Biochemist: The target is a bleomycin resistance protein from Bacteroidota, possibly a single domain: MISQIIPKLPFIDKQKTIDYYTNLGFEFVSDYGNYLIAVYNHSELHFFEFKDLMPTKSDFMLYLKISNNIDKFFDQIKAKNIEIHPNGTLETKPWHMKEFSLLDPNGTLLTFGEKV

The starting binder is an antibody Fv: VH: DVQLQESGPSLVKPSQTLSLTCSVTGDLDLVRVLSWIRKFPGNRLEYMGYVYGDGKTLYNPSLKSRISITRDTSKNQYYLDLNSVTTEDTATYYCANMQLQYWGQGTLVTVSA VL: DIVLTQSPATLSVTPGNSVSLSCRASQSVSNNLHWYQQKSHESPRLLIKYATTLESGIPSRFSGSGSGTDFTLSINSVETEDFGMYFCQQGFGELITFGGGTKLEIK

A model of the two together, with the target as the first chain:
């Protein structure tokens, strides 16, 4: 039986990726040099080394559901001077989600959403 | 800002189970993975293990079948159980976040007959 | 287990002088090496993370260098508040380990 689905995302520079996701509130529990594991409550992200990745051509993406107060989370992100994706500022969408997006250092699109 | 505080008995008899609680208050977002560390007489530090999420753990192999780290999410409390203790388990016990940036004050547990 | 060997075990210094503390790993830990200060009756205090990054609120007289197996904590112009124990810690692979510590004491 499948018990869990865990996203695997690329990283180009280990320290930049660690710093970015730590600033987002993830905690790195494993560092194998070319492979990292981070956690956020009961969720996990894995990172694999991809030194030749061109961030501007990356198609990696992840949707992150916010269970409580995306407005507060958005304000915290802005207070940390993390750049909001220019086409993805906080906005209610036609599909009844309030969303915003970030672009990580590796070109991975992170979209955060809360049901309205 | 987050506060961690260890509590439990300061004296445990050999062969018993050492049981400690870590209470977390303040900004809970700063402690998603909770670690236990101990400092022996003579200033040697030993990482004991961590717990996160729905109870996922990692334990120091030197403690393997004796240690249990658990959590109660409704109380923001974390628990350390160390079975079959000996005088060699006498130490100051700390809880901390994964990055070992935020630490509790520590609690001395003496294992003595 | 990755063994961290700190030297010297004890370092006596007159305030105002500069010192360097060594931490050697039994195998490469990349940059995953951190430095702590612990004074009597206090919890460890993070000084340097990931070999070289100064923790917020730590005085700039502290600095870290090295990678792989050889790491150094430097204290420029030691202050009286700096006396105490210093530990290195690695977080590479599966298990966190600590060095045996260096005691920094007044000469």
């Amino acid at each position: 039986m499948i018990s869990q689905i865990i996203p695997k995302l690329p990283f180009i520079d280990k320290q930049k990726t660690i710093d970015y996701y730590t600033n987002l509130g993830f905690e790195f529990v494993s560092d194998y040099g070319n492979y990292l594991i981070a956690v956020y409550n009961h969720s996990e992200l894995h990172f694999f080394e991809f030194k030749d990745l061109m961030p501007t051509k990356s198609d990696f993406m992840l949707y992150l559901k916010i269970s409580n107060n995306i407005d507060k989370f958005f304000d915290q992100i802005k207070a940390k001077n993390i750049e909001i994706h220019p086409n993805g500022t906080l906005e209610t969408k036609p599909w009844h989600m309030k969303e915003f997006s970030l672009l990580d250092p590796n070109g991975t699109l992170l979209t955060f959403g809360e049901k309205v | 800002d987050v506060q961690l505080q260890e509590s439990g008995p300061s004296l445990v008899k050999p062969s018993q189970t050492l049981s400690l609680t870590c209470s977390v208050t303040g900004d809970l977002d700063l402690v998603r993975v909770l670690s236990w560390i101990r400092k022996f007489p003579g200033n040697r530090l030993e990482y004991m293990g961590y717990v996160y999420g729905d109870g996922k753990t990692l334990y120091n192999p030197s403690l393997k079948s004796r240690i249990s780290i658990t959590r109660d999410t409704s109380k923001n409390q974390y628990y350390l159980d160390l079975n079959s203790v000996t005088t060699e388990d006498t130490a100051t016990y700390y809880c901390a976040n994964m990055q070992l940036q935020y630490w509790g004050q520590g609690t001395l547990v003496t294992v003595s007959a | 287990d990755i063994v961290l060997t700190q030297s010297p075990a004890t370092l006596s210094v007159t305030p105002g002088n500069s010192v360097s503390l060594s931490c050697r790993a039994s195998q490469s830990v990349s940059n995953n090496l951190h430095w702590y200060q612990q004074k009597s009756h206090e919890s460890p205090r993070l000084l340097i993370k990931y070999a070289t990054t100064l923790e917020s609120g730590i005085p700039s007289r502290f600095s870290g260098s090295g990678s792989g197996t050889d790491f150094t904590l430097s204290i420029n112009s030691v202050e009286t508040e700096d006396f105490g124990m210093y530990f290195c810690q690695q977080g590479f692979g599966e298990l966190i380990t600590f060095g045996g510590g260096t005691k920094l004491e007044i000469k």

Its heavy (HC) and light (LC) chains are each numbered sequentially. Where does it sit?

Structural biologist: Across target strands carrying Glu27, Val29, Asp31 and Glu44, plus neighbouring loops and a helix bearing Lys14 and Gln15. All structures and binding outcomes here are computed, not measured.

Biochemist: What does HC Tyr50His + HC Tyr52Phe do?

Structural biologist: HC Tyr50 rests on target Val29, while HC Tyr52 meets target Val39 and hydrogen-bonds to Glu44. The mutant comes out far behind the start in the prediction, with no reliable pose. Losing the hydroxyl that partners Glu44 may contribute.

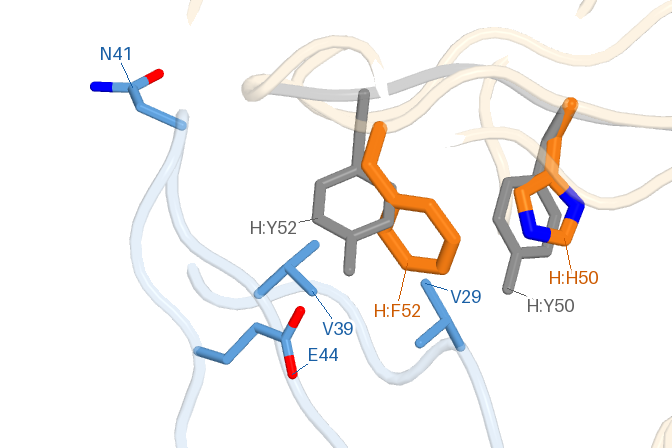
HC Tyr50His + HC Tyr52Phe overlaid on the earlier pose, old side chains gray, new ones orange, and target residues including Val29 and Glu44 blue. Here and below, any dashes link polar atoms that lie close in one sampled model; some don't hold up in repeat predictions, and the text doesn't count them.

Biochemist: And HC Arg32Gln + HC Leu58Ser + HC Gln99Met + LC Asn31Thr?

Structural biologist: HC Arg32 hydrogen-bonds to target Gly25, Glu27, Tyr40 and Asn41, and LC Asn31 to target Lys14 and Gln15. HC Gln99 touches target Glu27; HC Leu58 has no steady partner. The prediction puts this far behind, and no dependable structure shows why.

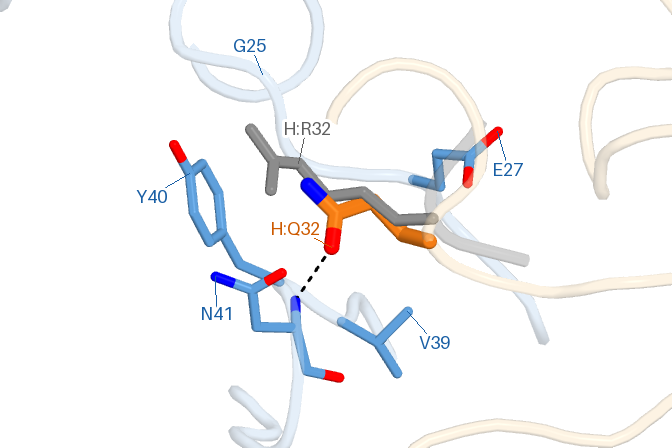
HC Arg32Gln beside target Glu27, Tyr40 and Asn41.

Biochemist: HC Leu30Ile + HC Gly53Asp + LC Asn31Thr + LC Glu94Asp?

Structural biologist: HC Leu30 grazes target Glu27, HC Gly53 grazes target Asn41 and His42, and LC Glu94 hydrogen-bonds to target Tyr32. This comes out far behind. Its placement is uncertain, but both LC replacements may be too short for the original hydrogen bonds.

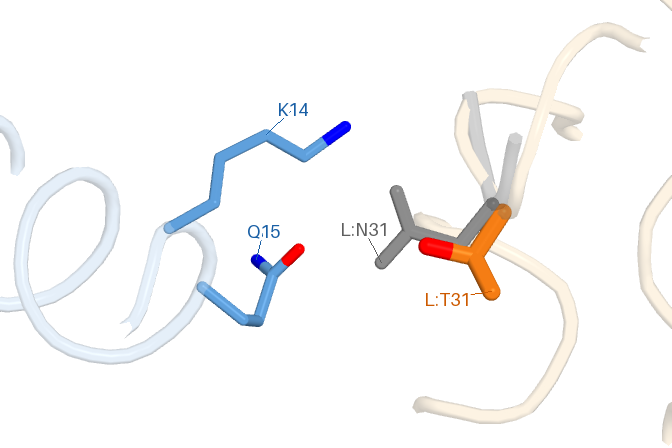
LC Asn31Thr overlaid near target Lys14 and Gln15.

Biochemist: HC Arg32Thr + HC Tyr50Trp + HC Lys56Asn + HC Asn97Arg?

Structural biologist: HC Lys56 brushes target Gln4, His42 and Glu44, and HC Asn97 brushes target Glu27. The mutant falls far behind, without a trustworthy pose. Tryptophan and arginine might crowd the strands.

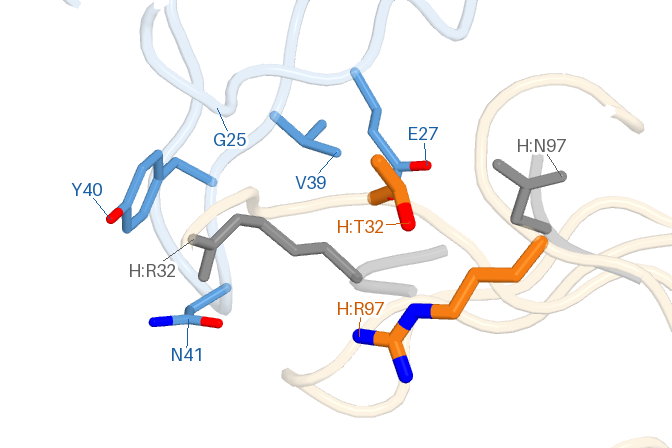
HC Arg32Thr + HC Asn97Arg overlaid near target Glu27 and Tyr40.

Biochemist: What about HC Leu30Ile + LC Asn32Tyr?

Structural biologist: LC Asn32 hydrogen-bonds to target Asp31. The pair lands far behind in the prediction. No clear pose emerges; perhaps a ring cannot replace the compact amide.

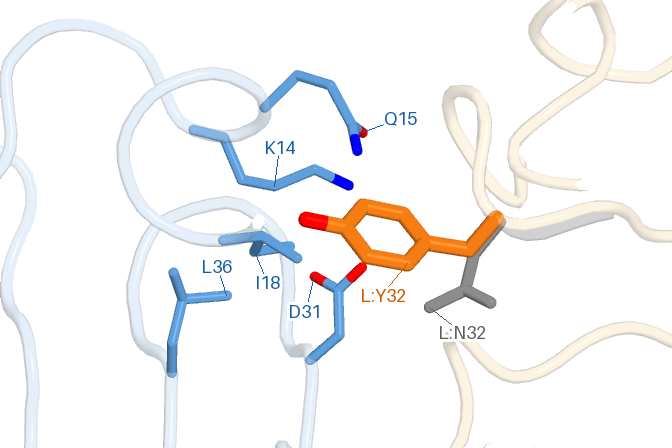
LC Asn32Tyr overlaid near target Lys14 and Asp31.

Biochemist: HC Arg32Asn + HC Leu34Val + HC Gln99Met + LC Asn31Thr?

Structural biologist: HC Leu34 makes no lasting contact; the others engage the target's Glu27 region and helix. This finishes far behind, its pose unresolved. It shares its last two edits with the second mutant, but neither is isolated.

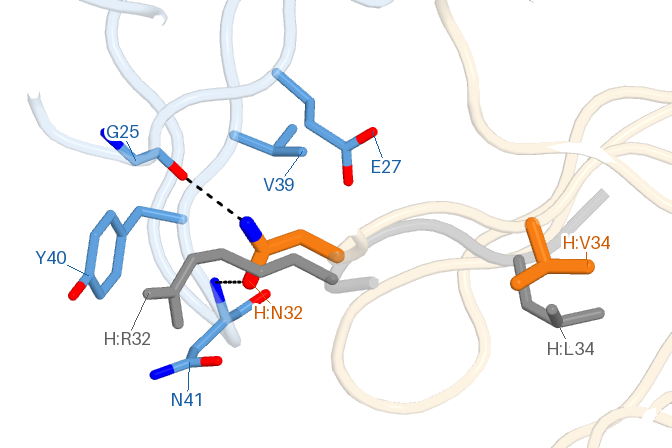
HC Arg32Asn + HC Leu34Val with target Glu27 and Tyr40.

Biochemist: HC Val33Arg + LC Tyr50Leu?

Structural biologist: HC Val33 lies against target Val29 and Glu27, hydrogen-bonding to the latter through its backbone. LC Tyr50 covers target Gln15 and Ile18. The mutant comes out far behind and cannot be placed reliably. Arginine may overfill valine's space.

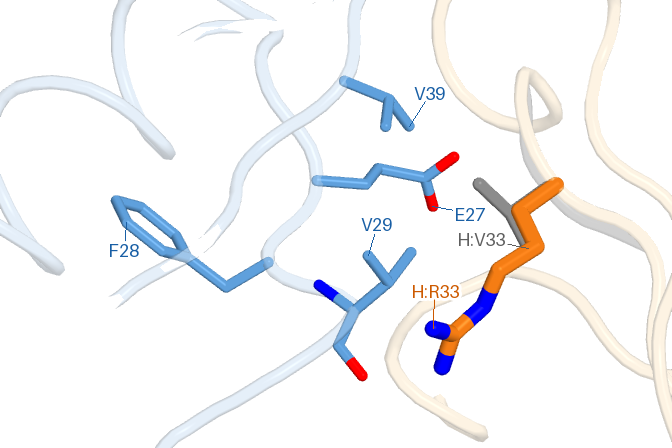
HC Val33Arg overlaid near target Glu27 and Val29.

Biochemist: LC Asn32Ser + LC Phe92Leu?

Structural biologist: Both original residues meet target Asp31, and LC Phe92 also covers target Tyr32 and Gly33. The prediction leaves this far behind, with uncertain contacts. Shorter polar reach or the missing ring could matter.

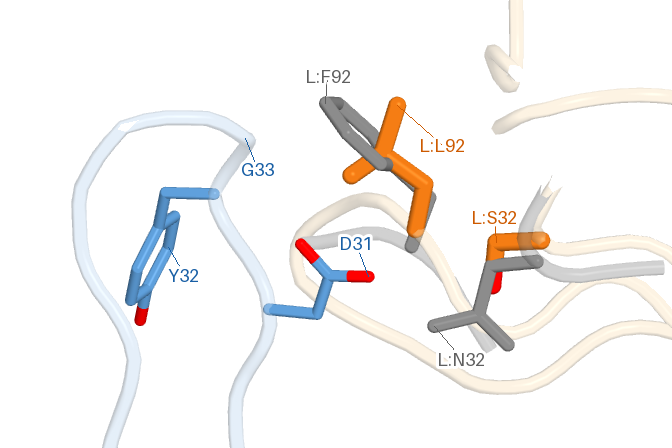
LC Asn32Ser + LC Phe92Leu overlaid near target Asp31 and Tyr32.

Biochemist: HC Arg32Thr + HC Tyr50Val + HC Gly53Leu + LC Tyr50Leu?

Structural biologist: The tyrosines cover target Val29 and the helix, respectively. This ends far behind, lacking a convincing pose. Smaller side chains may leave gaps in that packing.

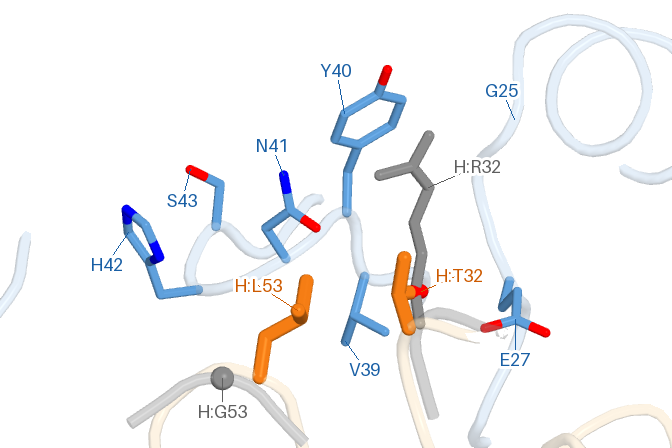
HC Arg32Thr + HC Gly53Leu overlaid near target Tyr40, Asn41 and His42.

Biochemist: HC Gly53Ala + HC Asp54Ser + LC Ser30His + LC Asn32Ser?

Structural biologist: HC Asp54 skims target His42, and LC Ser30 hydrogen-bonds to target Lys14. The mutant comes out far behind. Its geometry is unsettled, though disturbed LC hydrogen bonds are a plausible cause.

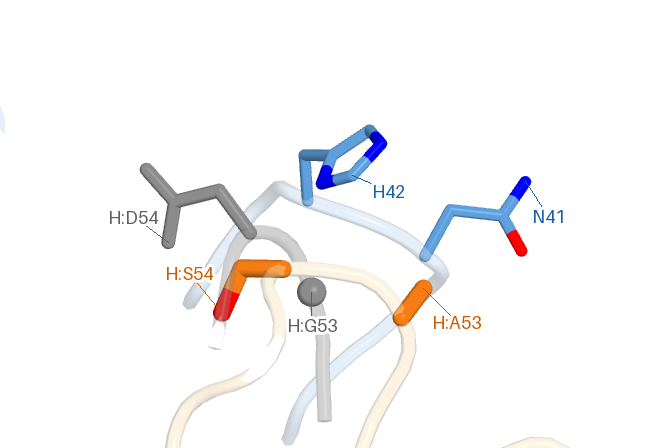
HC Gly53Ala + HC Asp54Ser beside target Asn41 and His42.

Biochemist: HC Arg32Gly + HC Tyr50Met + LC Asn32Arg + LC Gly93Val?

Structural biologist: LC Gly93 hydrogen-bonds backbone to backbone with target Asp31. This drops far behind, with no firm placement. Adding one glycine and removing another could reshape both loops.

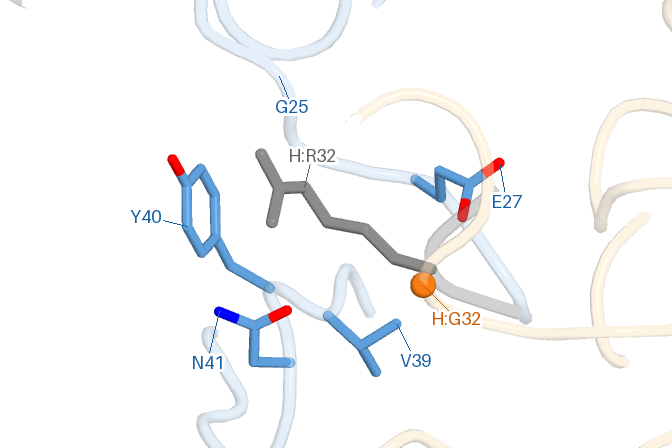
HC Arg32Gly overlaid near target Glu27 and Tyr40.

Biochemist: How about HC Val33Arg + LC Phe92Leu?

Structural biologist: The originals sit against target Val29 and Tyr32, respectively. The pair comes out far behind, again without a credible pose. Crowding or lost ring packing may explain it, but neither edit appears alone.

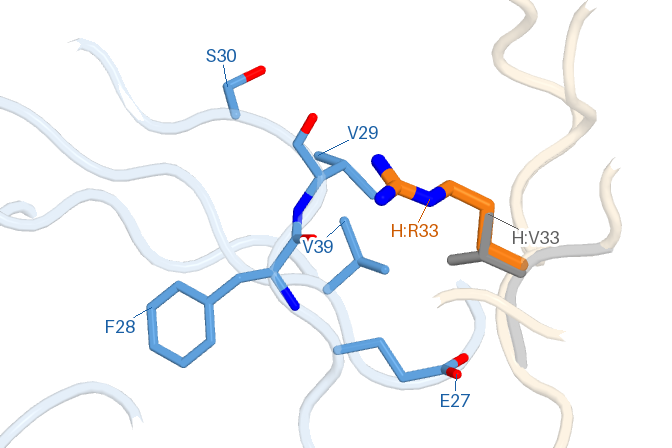
HC Val33Arg overlaid near target Glu27, Val29 and Ser30.

Biochemist: HC Tyr50His + HC Tyr52Trp + LC Tyr50Pro + LC Phe92Arg?

Structural biologist: These rings contact the target's strands, helix and Tyr32 loop. The prediction places the mutant far behind, so the start remains the running best. New contacts are unclear; widely disrupted packing seems plausible.

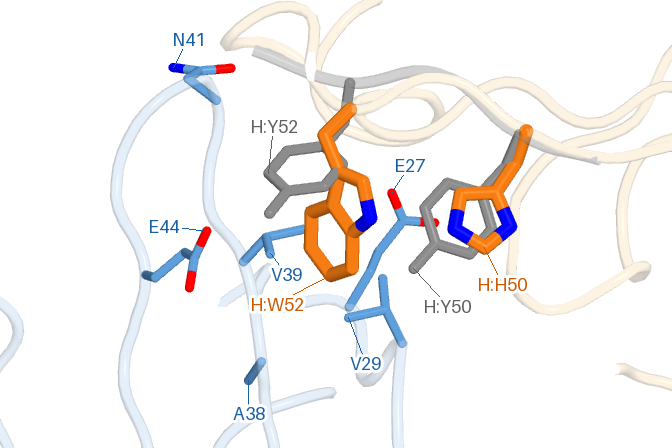
HC Tyr50His + HC Tyr52Trp overlaid near target Val29, Val39 and Glu44.

Biochemist: HC Tyr52Arg + HC Met98Arg?

Structural biologist: HC Tyr52 hydrogen-bonds to target Glu44, and HC Met98 rests on target Glu27 and Val29. This comes out ahead in the prediction and becomes the running best.

HC Arg52 keeps the contact with target Val39 and forms a salt bridge with Glu44. HC Arg98 lies against target Val29 and hydrogen-bonds to its backbone, while HC Gln99 gains a bond to the backbone of target Phe28. Long, positive side chains probably suit this acidic surface, though neither edit can take sole credit.

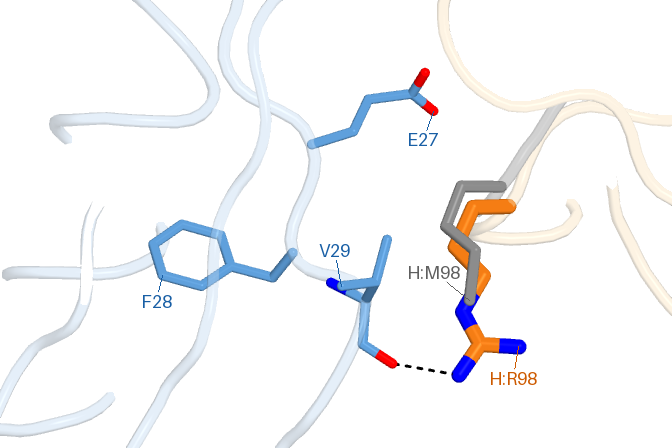
HC Met98Arg beside target Glu27, Phe28 and Val29.

Biochemist: On that background, HC Leu28Val + HC Arg32Gln + HC Gly53Thr + LC Phe92Tyr?

Structural biologist: HC Leu28 has no steady contact, HC Arg32 bonds around target Glu27 and Tyr40, HC Gly53 grazes target Asn41, and LC Phe92 covers target Tyr32 and Gly33. The prediction puts this ahead, and all four edits carry forward.

HC Gln32 loses the hydrogen bonds to target Gly25 and Tyr40, but keeps its packing and its backbone bond to Glu27, and bonds to Asn41's backbone. HC Thr53 leans on target Asn41, and LC Tyr92 hydrogen-bonds to the backbone of target Tyr32. HC Val28 stays uninvolved. Elsewhere, HC Asn97 and HC Gln99 gain bonds to target Glu27, while HC Tyr50 leaves target Val29. The new polar contacts may outweigh the losses. HC Arg32Gln also occurs in the second mutant, so a losing combination need not condemn each edit.

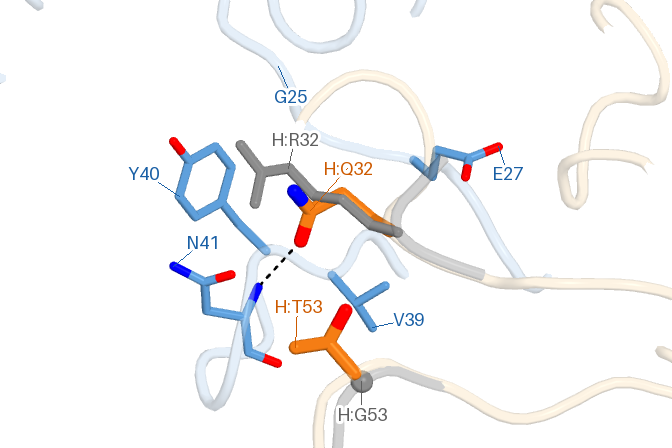
HC Arg32Gln + HC Gly53Thr beside target Glu27, Tyr40 and Asn41.

Biochemist: And HC Leu30Met + LC Gly91Asn?

Structural biologist: HC Leu30 just reaches target Glu27, and LC Gly91 skims target Asp31. The mutant comes out ahead of the running best and replaces it.

HC Met30 only brushes target Thr22, Gly25, Glu27 and Lys80, and LC Asn91 still skims target Asp31. These light contacts don't explain the gain. It may be indirect: HC Tyr50 regains target Val29, HC Arg98 meets target Glu27, and HC Gln99 hydrogen-bonds to target Thr22.

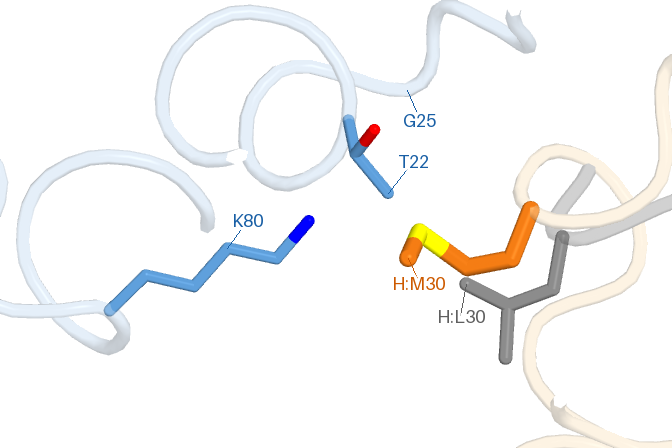
HC Leu30Met near target Thr22, Gly25 and Lys80.

Biochemist: Which design is best overall?

Structural biologist: That one, carrying the edits of the last three mutants. It comes out far ahead of the start, with a confidently predicted interface: VH: DVQLQESGPSLVKPSQTLSLTCSVTGDVDMVQVLSWIRKFPGNRLEYMGYVRTDGKTLYNPSLKSRISITRDTSKNQYYLDLNSVTTEDTATYYCANRQLQYWGQGTLVTVSA VL: DIVLTQSPATLSVTPGNSVSLSCRASQSVSNNLHWYQQKSHESPRLLIKYATTLESGIPSRFSGSGSGTDFTLSINSVETEDFGMYFCQQNYGELITFGGGTKLEIK

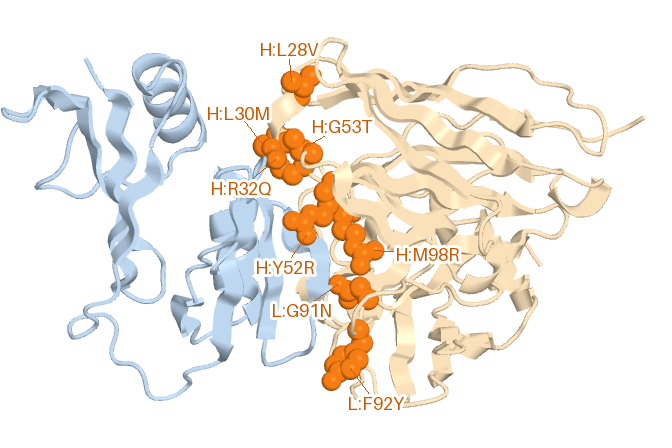
The final complex, target pale blue and binder pale orange, with changed side chains as orange spheres.

Biochemist: So what does this target want?

Structural biologist: The predictions favor hydrogen bonds along the target from Glu27 to Tyr32, including its backbone. They favor arginines at HC 52 and HC 98 together, facing target Glu44 and Val29. Around target Glu27 they keep compact HC Val33 and amides at HC 32, 97 and 99, with HC Thr53 against target Asn41. LC Asn32, Tyr92, Gly93 and Glu94 supply polar partners for target Asp31 and Tyr32, while LC Asn31 and LC Tyr50 hold the helix.

The predictions argue against arginine at HC 33, losing the ring at LC 92, and replacing either chain's Tyr50, LC Asn31 or LC Asn32. Each warning is tentative, because every mutant combines edits.